# Design review: an antibody Fv against ribosomal silencing factor RsfS

The binder covers a surface of RsfS where a β-sheet meets a helical stretch, with exposed aromatic and aliphatic side chains in the middle and acidic residues around the edge. The target is ribosomal silencing factor RsfS from an Oscillospiraceae bacterium. Every structure and every effect on binding described here is computed, not measured.

Target sequence: MQTGAEERPEPLTGADPGTLANAIAHFLDGKKARDIRIINMKNKTDICDYMVLATGTSSTHVQTLGGEVEYQMSRRCVEPLHVEGRDNRNWLVLDYAHVLVHVFTKDTREFYNLEKLYAD

Starting Fv: VH: QVQLQQSGPRLVRPSQTLSLTCAISGDSITEPNASWSWIRQSPSRGLEWLGRTYYFKKWFNDYAVSVKSRITVNPDTSRNQFTLQLNSVTPEDTALYYCARVEGVGGSPLRSYISYWGQGTLVTVSS VL: QSALTQPASVSGSPGQSITISCTGTSSDDRRYGSINWYQQHPDKAPKVLLYEVKKRPSGVSSRFSGSKSGNTASLTISGLQAEDQADYHCSSNILFFRTVFGGGTKLTVL

Binder residues carry H: for the heavy chain or L: for the light chain, and unprefixed residues belong to the target. Numbering is sequential along each chain and follows no antibody scheme.

In the starting model, CDR-H2 meets the helical stretch from Asp107 to Tyr112, while CDR-H3 reaches Trp91, Tyr112 and Leu117. CDR-L3 lies across the sheet at His82, Glu84, Trp91 and Val93, and L:Arg31 of CDR-L1 pairs with Asp95. Each candidate is built on and compared with the baseline, the best design so far.

## H:Phe56→Tyr and L:Tyr32→Asp

Combining H:Phe56→Tyr with L:Tyr32→Asp reduces predicted binding. In the baseline, H:Phe56 of CDR-H2 rests against Asp107, Glu110 and Phe111, while L:Tyr32 of CDR-L1 only grazes Ile47. Both mutations add polarity, but the candidate has no reliable modelled pose, and neither can be blamed alone. Both are dropped.

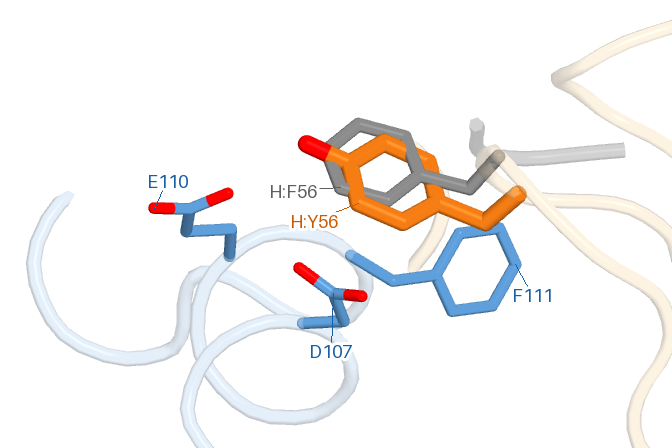
H:Phe56→Tyr beside Asp107, Glu110 and Phe111, with the old side chain gray, the new one orange and target residues blue. These views use one predicted model apiece and draw its polar contacts as dashes; the text counts only contacts that most of the models share.

## H:Gly107→Val

H:Gly107→Val ranks worse and is discarded. This CDR-H3 glycine makes marginal contact with Phe111 and Tyr112. A branched side chain may crowd those rings or restrict the loop's backbone, although the valine cannot be placed well enough to tell.

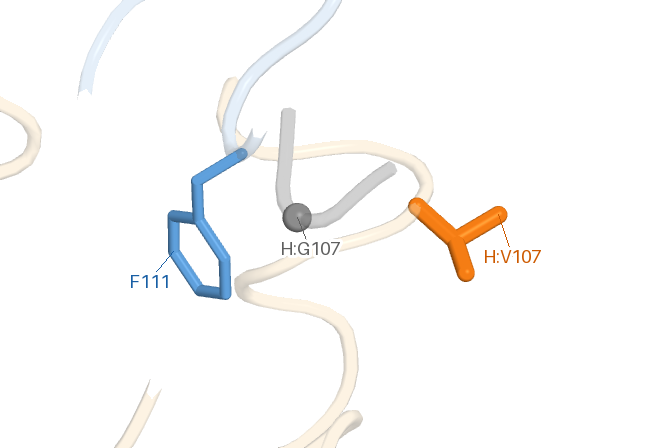
H:Gly107→Val beside Phe111.

## H:Val105→Pro

With H:Val105→Pro, predicted binding is essentially unchanged. Neither residue holds a lasting contact with the target, so this part of CDR-H3 appears to tolerate proline's rigidity without profiting from it. The baseline keeps valine.

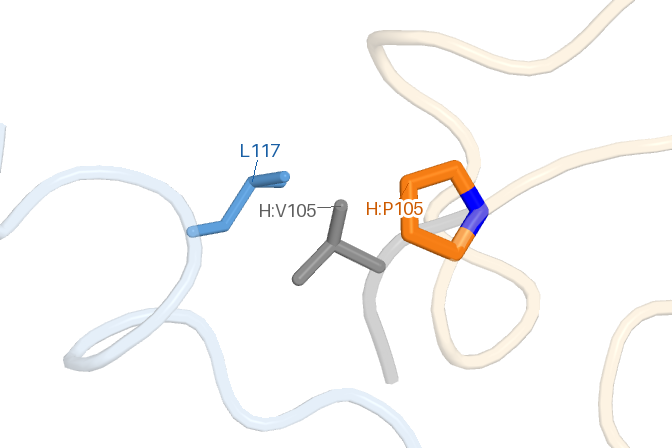
H:Val105→Pro shown with Leu117.

## L:Tyr32→Met

The L:Tyr32→Met candidate ranks about level with the baseline and is not adopted. Tyrosine's faint contact with Ile47 disappears, and methionine finds no consistent partner. The aromatic ring therefore seems to contribute little here.

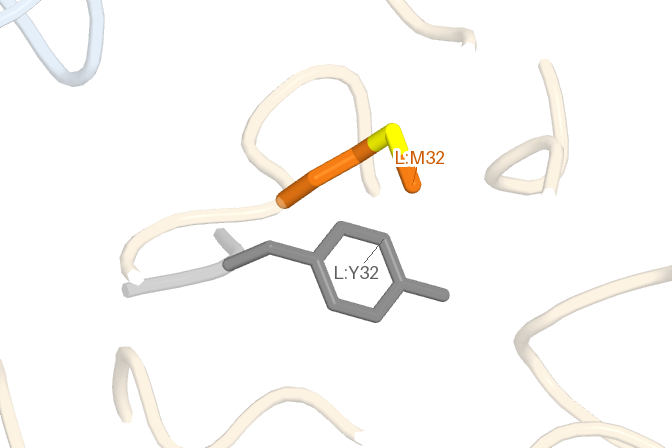
L:Tyr32→Met, with no target residue close enough to draw.

## L:Gly33→Ala

L:Gly33→Ala is predicted to weaken binding, so glycine stays. This CDR-L1 residue has no persistent target contact in the baseline, and the alanine candidate's pose is uncertain. The contacts do not explain the loss.

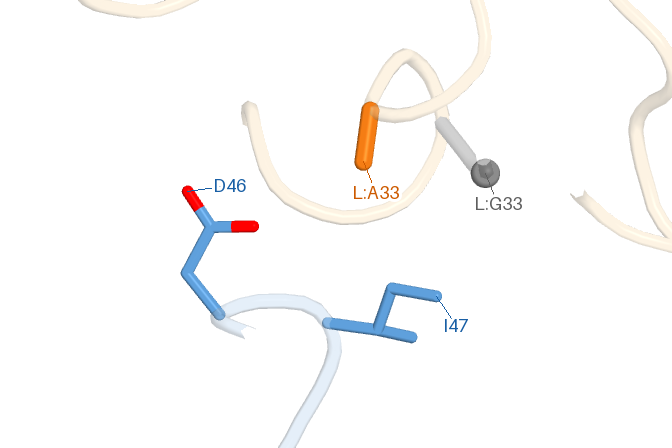
L:Gly33→Ala shown with Asp46 and Ile47.

## H:Asn33→Gly and H:Leu110→Ala

When H:Asn33→Gly and H:Leu110→Ala are made together, predicted affinity increases. The CDR-H1 position stays out of regular contact as either asparagine or glycine. In CDR-H3, leucine brushes Ile47 and Tyr118, whereas alanine sits lightly against Tyr112, Leu114 and Leu117.

Nearby, H:Ser108 gains a hydrogen bond to the backbone of Tyr112. Meanwhile H:Tyr54 loses its hydrogen bond to Tyr112, and L:Arg31 its salt bridge with Asp95. The smaller alanine may let CDR-H3 settle against the helical stretch, but its effect is not separated from the glycine's. Both mutations enter the baseline.

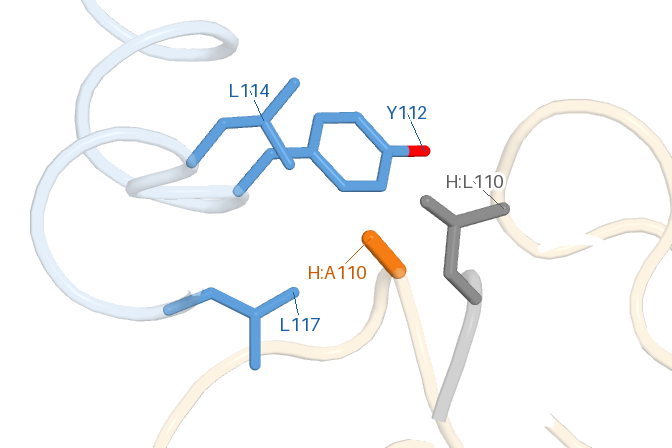
H:Leu110→Ala near Tyr112, Leu114 and Leu117, with the old binder laid onto the new pose.

## H:Ala110→Leu and L:Tyr32→Phe

The reversion H:Ala110→Leu, paired with L:Tyr32→Phe, ranks worse. Alanine's light contacts with Tyr112, Leu114 and Leu117 give way to a complex with no dependable pose. Since L:Tyr32 does not engage the target in this baseline, the returning bulk of leucine is the likelier cause, though the pairing leaves that open. Neither mutation is kept.

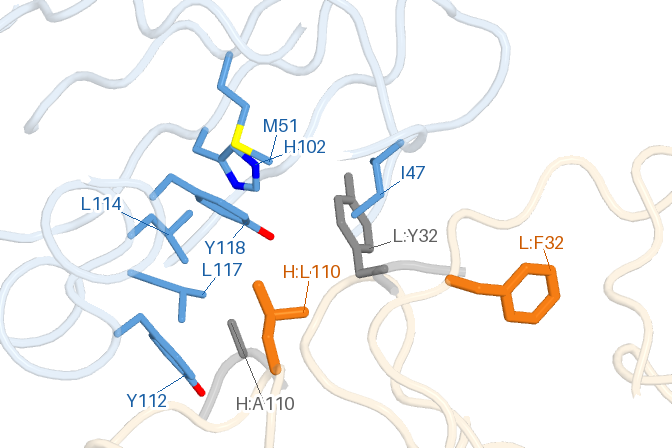
H:Ala110→Leu and L:Tyr32→Phe with Ile47, Met51, His102, Tyr112, Leu114, Leu117 and Tyr118.

## L:Leu95→Arg and L:Arg98→Lys

L:Leu95→Arg with L:Arg98→Lys leaves predicted binding about the same. In CDR-L3, leucine lies against Glu84, while the arginine replacing it contacts His82 and hydrogen-bonds to it. L:Lys98 preserves the salt bridge with Glu84 and also packs against that residue, and L:Arg31 regains its salt bridge with Asp95.

The added polar contacts bring no net benefit, perhaps because charged groups must shed water to form them. The baseline stands.

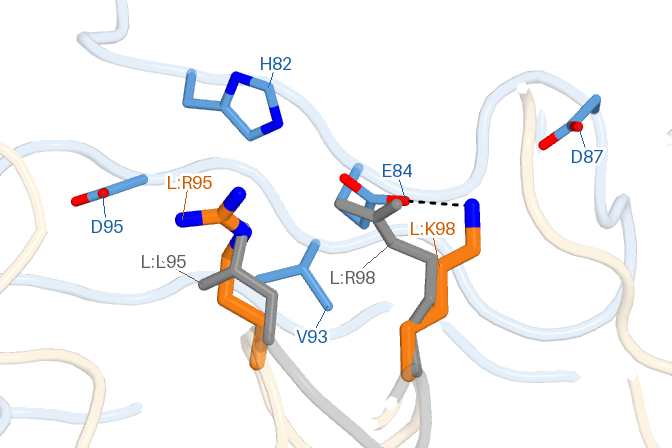
L:Leu95→Arg and L:Arg98→Lys with His82, Glu84, Asp87, Val93 and Asp95.

## H:Ala110→Trp

H:Ala110→Trp sharply reduces predicted binding and is rejected. Alanine fits beside Tyr112, Leu114 and Leu117, but with tryptophan no convincing arrangement emerges. This single mutation suggests that the site, although hydrophobic, lacks room for a large ring.

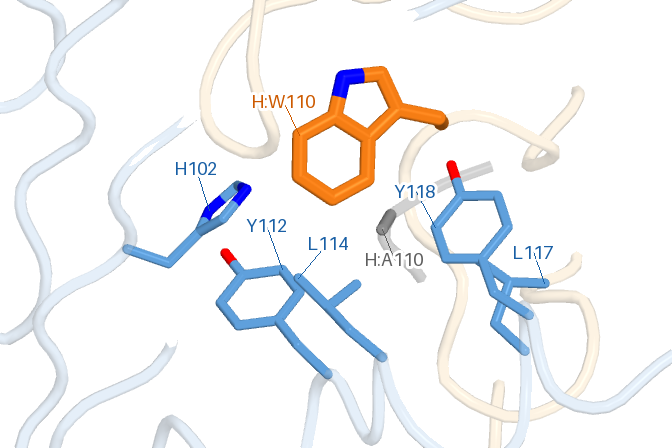
H:Ala110→Trp laid onto the earlier design's pose, with His102, Tyr112, Leu114, Leu117 and Tyr118.

## H:Phe60→Tyr

H:Phe60→Tyr improves predicted binding and is carried forward. Both rings lean on Asn90 from CDR-H2, and a hydroxyl plausibly suits that polar loop, although no new hydrogen bond appears there. The visible gains are in the light chain, where L:Arg30 meets His98 and L:Arg31 packs against Asp95 and restores its salt bridge. A small adjustment of the whole Fv could account for these distant changes.

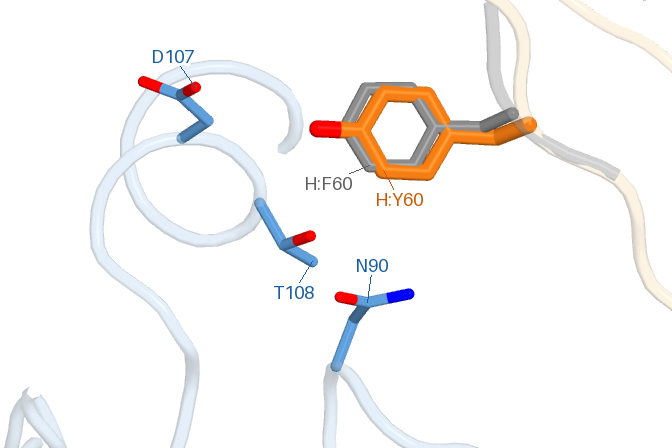
H:Phe60→Tyr with Asn90, Asp107 and Thr108.

## H:Lys58→Glu and H:Arg111→Leu

The candidate carrying H:Lys58→Glu and H:Arg111→Leu ranks far worse. The CDR-H2 lysine has no stable partner, but glutamate puts a negative charge close to Asp107. In CDR-H3, leucine keeps arginine's contact with Leu117. H:Ser108 loses its bond to the Tyr112 backbone and H:Pro109 leaves Phe111, while H:Tyr54 recovers its hydrogen bond to Tyr112.

Repulsion from Asp107 is a plausible cause, though this candidate does not isolate it. The baseline is retained.

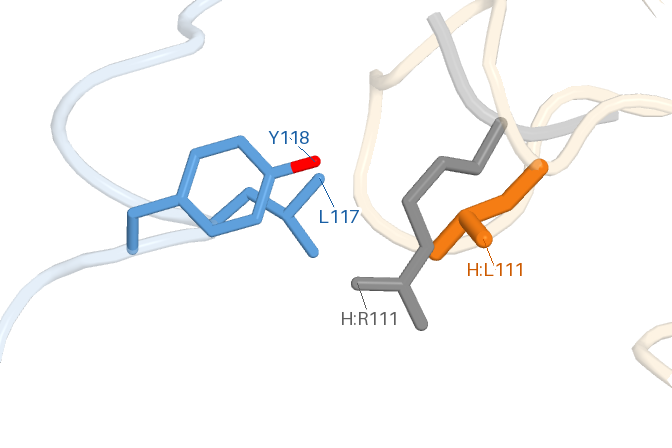
H:Arg111→Leu beside Leu117 and Tyr118.

## H:Ser35→Thr and H:Arg111→Leu

Pairing H:Arg111→Leu with H:Ser35→Thr is predicted to strengthen binding. In CDR-H1, serine makes no sustained contact, whereas threonine, with its extra methyl group, reaches Phe111. H:Leu111 again lies against Leu117, a natural match of aliphatic side chains, and L:Arg30 loses a contact with Ile47.

Both mutations join the baseline, and neither can take sole credit. Because leucine is acceptable here, H:Lys58→Glu becomes the stronger suspect in the preceding candidate.

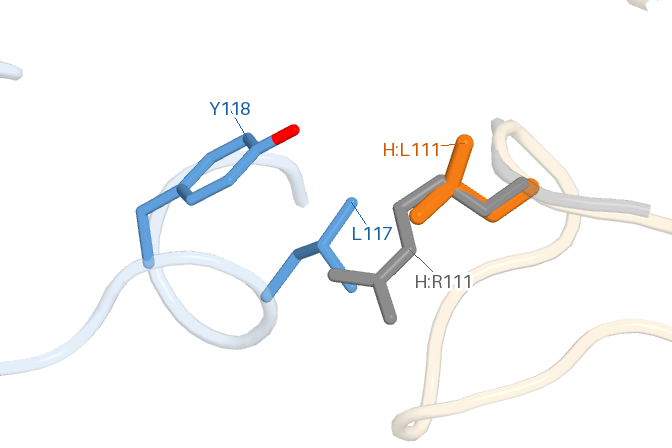
H:Arg111→Leu in this candidate, with Leu117 and Tyr118.

## H:Phe56→Asn

With H:Phe56→Asn, predicted affinity decreases. Asparagine still touches Phe111 and adds a hydrogen bond to the backbone of Asp107, but it gives up the ring's packing against Asp107 and Glu110. The broad aromatic face appears to be worth more than that bond, and phenylalanine stays.

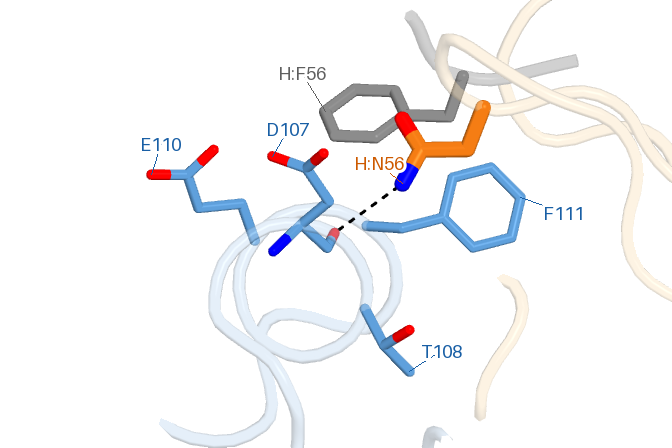
H:Phe56→Asn with Asp107, Thr108, Glu110 and Phe111.

## H:Pro109→Trp

H:Pro109→Trp is predicted to weaken binding greatly and is set aside. The CDR-H3 proline nestles against Phe111 and Tyr112, while tryptophan retains only Tyr112. L:Phe97 also loses contact with Glu84. Proline probably supplies both a compact surface and a loop shape that tryptophan cannot reproduce.

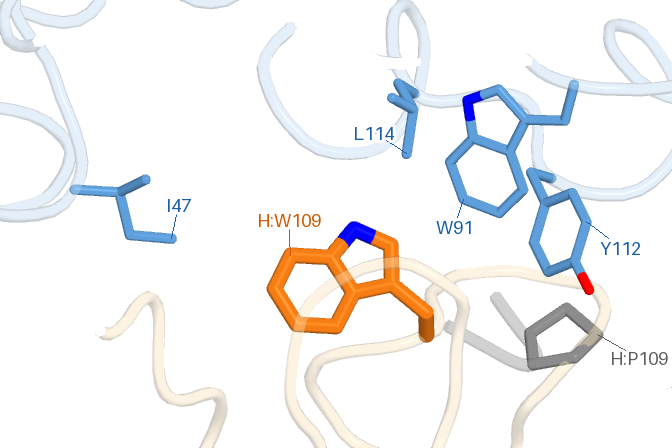
H:Pro109→Trp with Ile47, Trp91, Tyr112 and Leu114, the old binder laid onto the new pose.

## H:Lys57→Tyr

H:Lys57→Tyr causes a large drop in predicted affinity. The CDR-H2 lysine forms salt bridges with Asp107 and Glu110, which neutral tyrosine cannot replace, and the candidate has no trustworthy pose. Lost charge pairing is the likely reason, and lysine is retained.

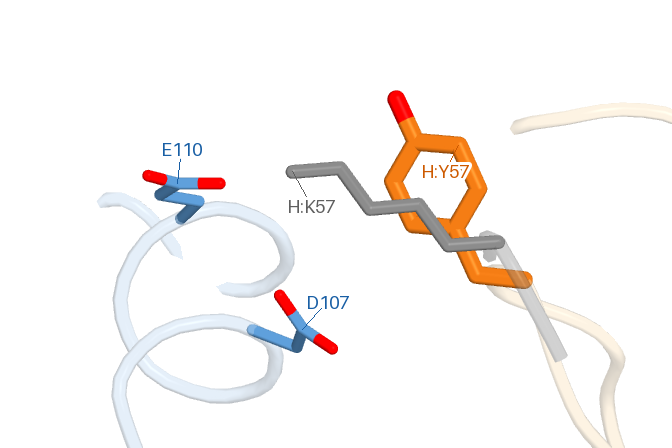
H:Lys57→Tyr beside Asp107 and Glu110.

## L:Gly33→Ser

L:Gly33→Ser ranks better and becomes the baseline. Glycine now skims Ile47, and serine does no more than that. The gain in contact is in CDR-H3, where H:Ala110 closes onto Tyr112, so the benefit may be indirect. The contacts do not explain why serine helps when alanine, tried on an earlier baseline, ranks worse.

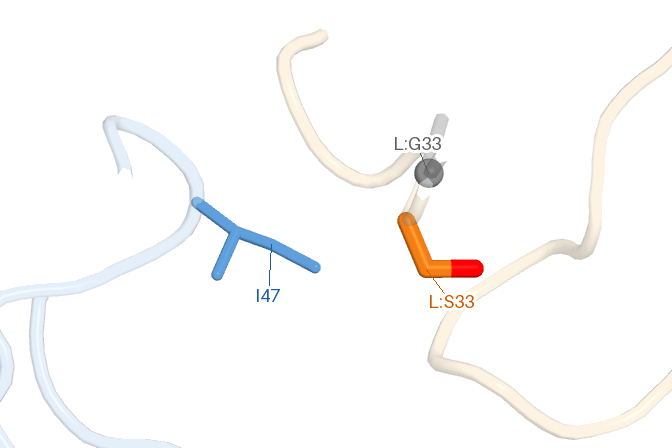
L:Gly33→Ser beside Ile47.

## H:Ser108→Phe

With H:Ser108→Phe, predicted binding is greatly reduced. Serine hydrogen-bonds to the Tyr112 backbone and touches Leu117. Phenylalanine reaches Leu114 and Leu117, but that bond is lost and the pose shifts.

H:Thr35 and H:Pro109 come away from Phe111, and H:Ala110 from Tyr112. L:Arg30 gains packing and a backbone hydrogen bond at Ile47, while L:Asp28 moves near the like charge of Asp95. The ring seems to gain its own contacts by displacing its neighbours, and serine is kept.

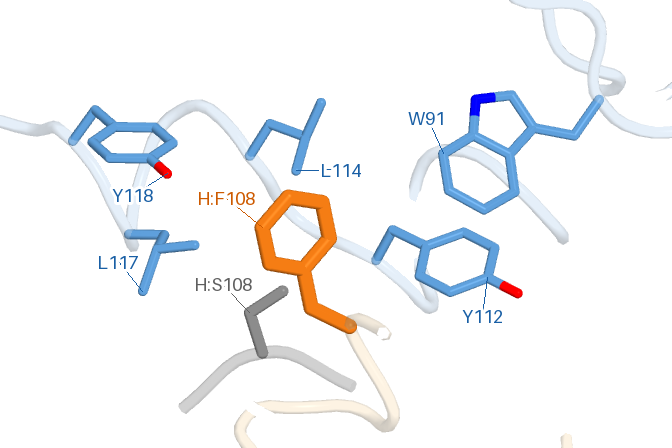
H:Ser108→Phe with Trp91, Tyr112, Leu114, Leu117 and Tyr118, the old binder laid onto the new pose.

## The resulting design

The best design carries H:Asn33→Gly, H:Ser35→Thr, H:Phe60→Tyr, H:Leu110→Ala, H:Arg111→Leu and L:Gly33→Ser. It ranks far better than the starting Fv, and its interface is predicted with confidence.

Final Fv: VH: QVQLQQSGPRLVRPSQTLSLTCAISGDSITEPGATWSWIRQSPSRGLEWLGRTYYFKKWYNDYAVSVKSRITVNPDTSRNQFTLQLNSVTPEDTALYYCARVEGVGGSPALSYISYWGQGTLVTVSS VL: QSALTQPASVSGSPGQSITISCTGTSSDDRRYSSINWYQQHPDKAPKVLLYEVKKRPSGVSSRFSGSKSGNTASLTISGLQAEDQADYHCSSNILFFRTVFGGGTKLTVL

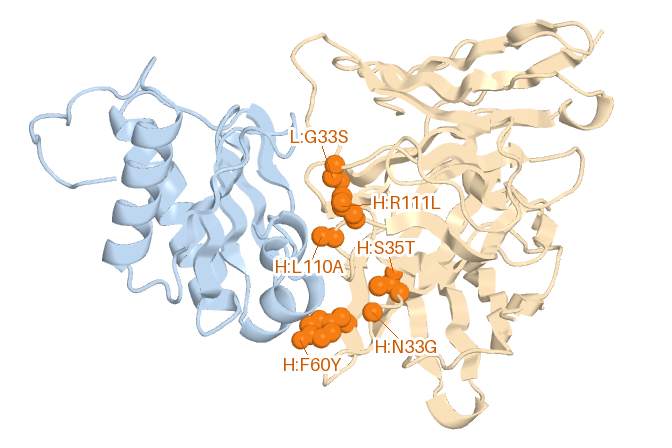
The whole final complex, with the target pale blue, the binder pale orange and side chains that differ from the start as orange spheres.

## What RsfS wants from a binder

The predictions favor compact CDR-H3 residues against Phe111 and Tyr112: a small hydrogen-bonding side chain at H:108, proline at H:109 and alanine at H:110. Beside them, H:Leu111 covers Leu117, while H:Thr35, H:Tyr54 and H:Phe56 gather around Phe111. H:Arg52 and H:Tyr54 hydrogen-bond to Tyr112 in the final model. Tyrosine is preferred to phenylalanine at H:60 and serine to glycine at L:33, for less clear reasons.

On the sheet, the model places hydrophobic L:Leu95, L:Phe96 and L:Phe97 over the patch around Trp91 and Val93. The phenylalanines are untested, and L:95 accepts arginine in a paired mutation.

At the acidic edge, the predictions favor positive charge, most clearly H:Lys57 facing Asp107 and Glu110. H:Lys68 pairs with Asp87, L:Arg31 with Asp95, and either arginine or lysine at L:98 with Glu84.

The predictions argue against large aromatic residues at H:108 through H:110, against losing the charge at H:57 or the ring at H:56, and probably against an acidic residue at H:58.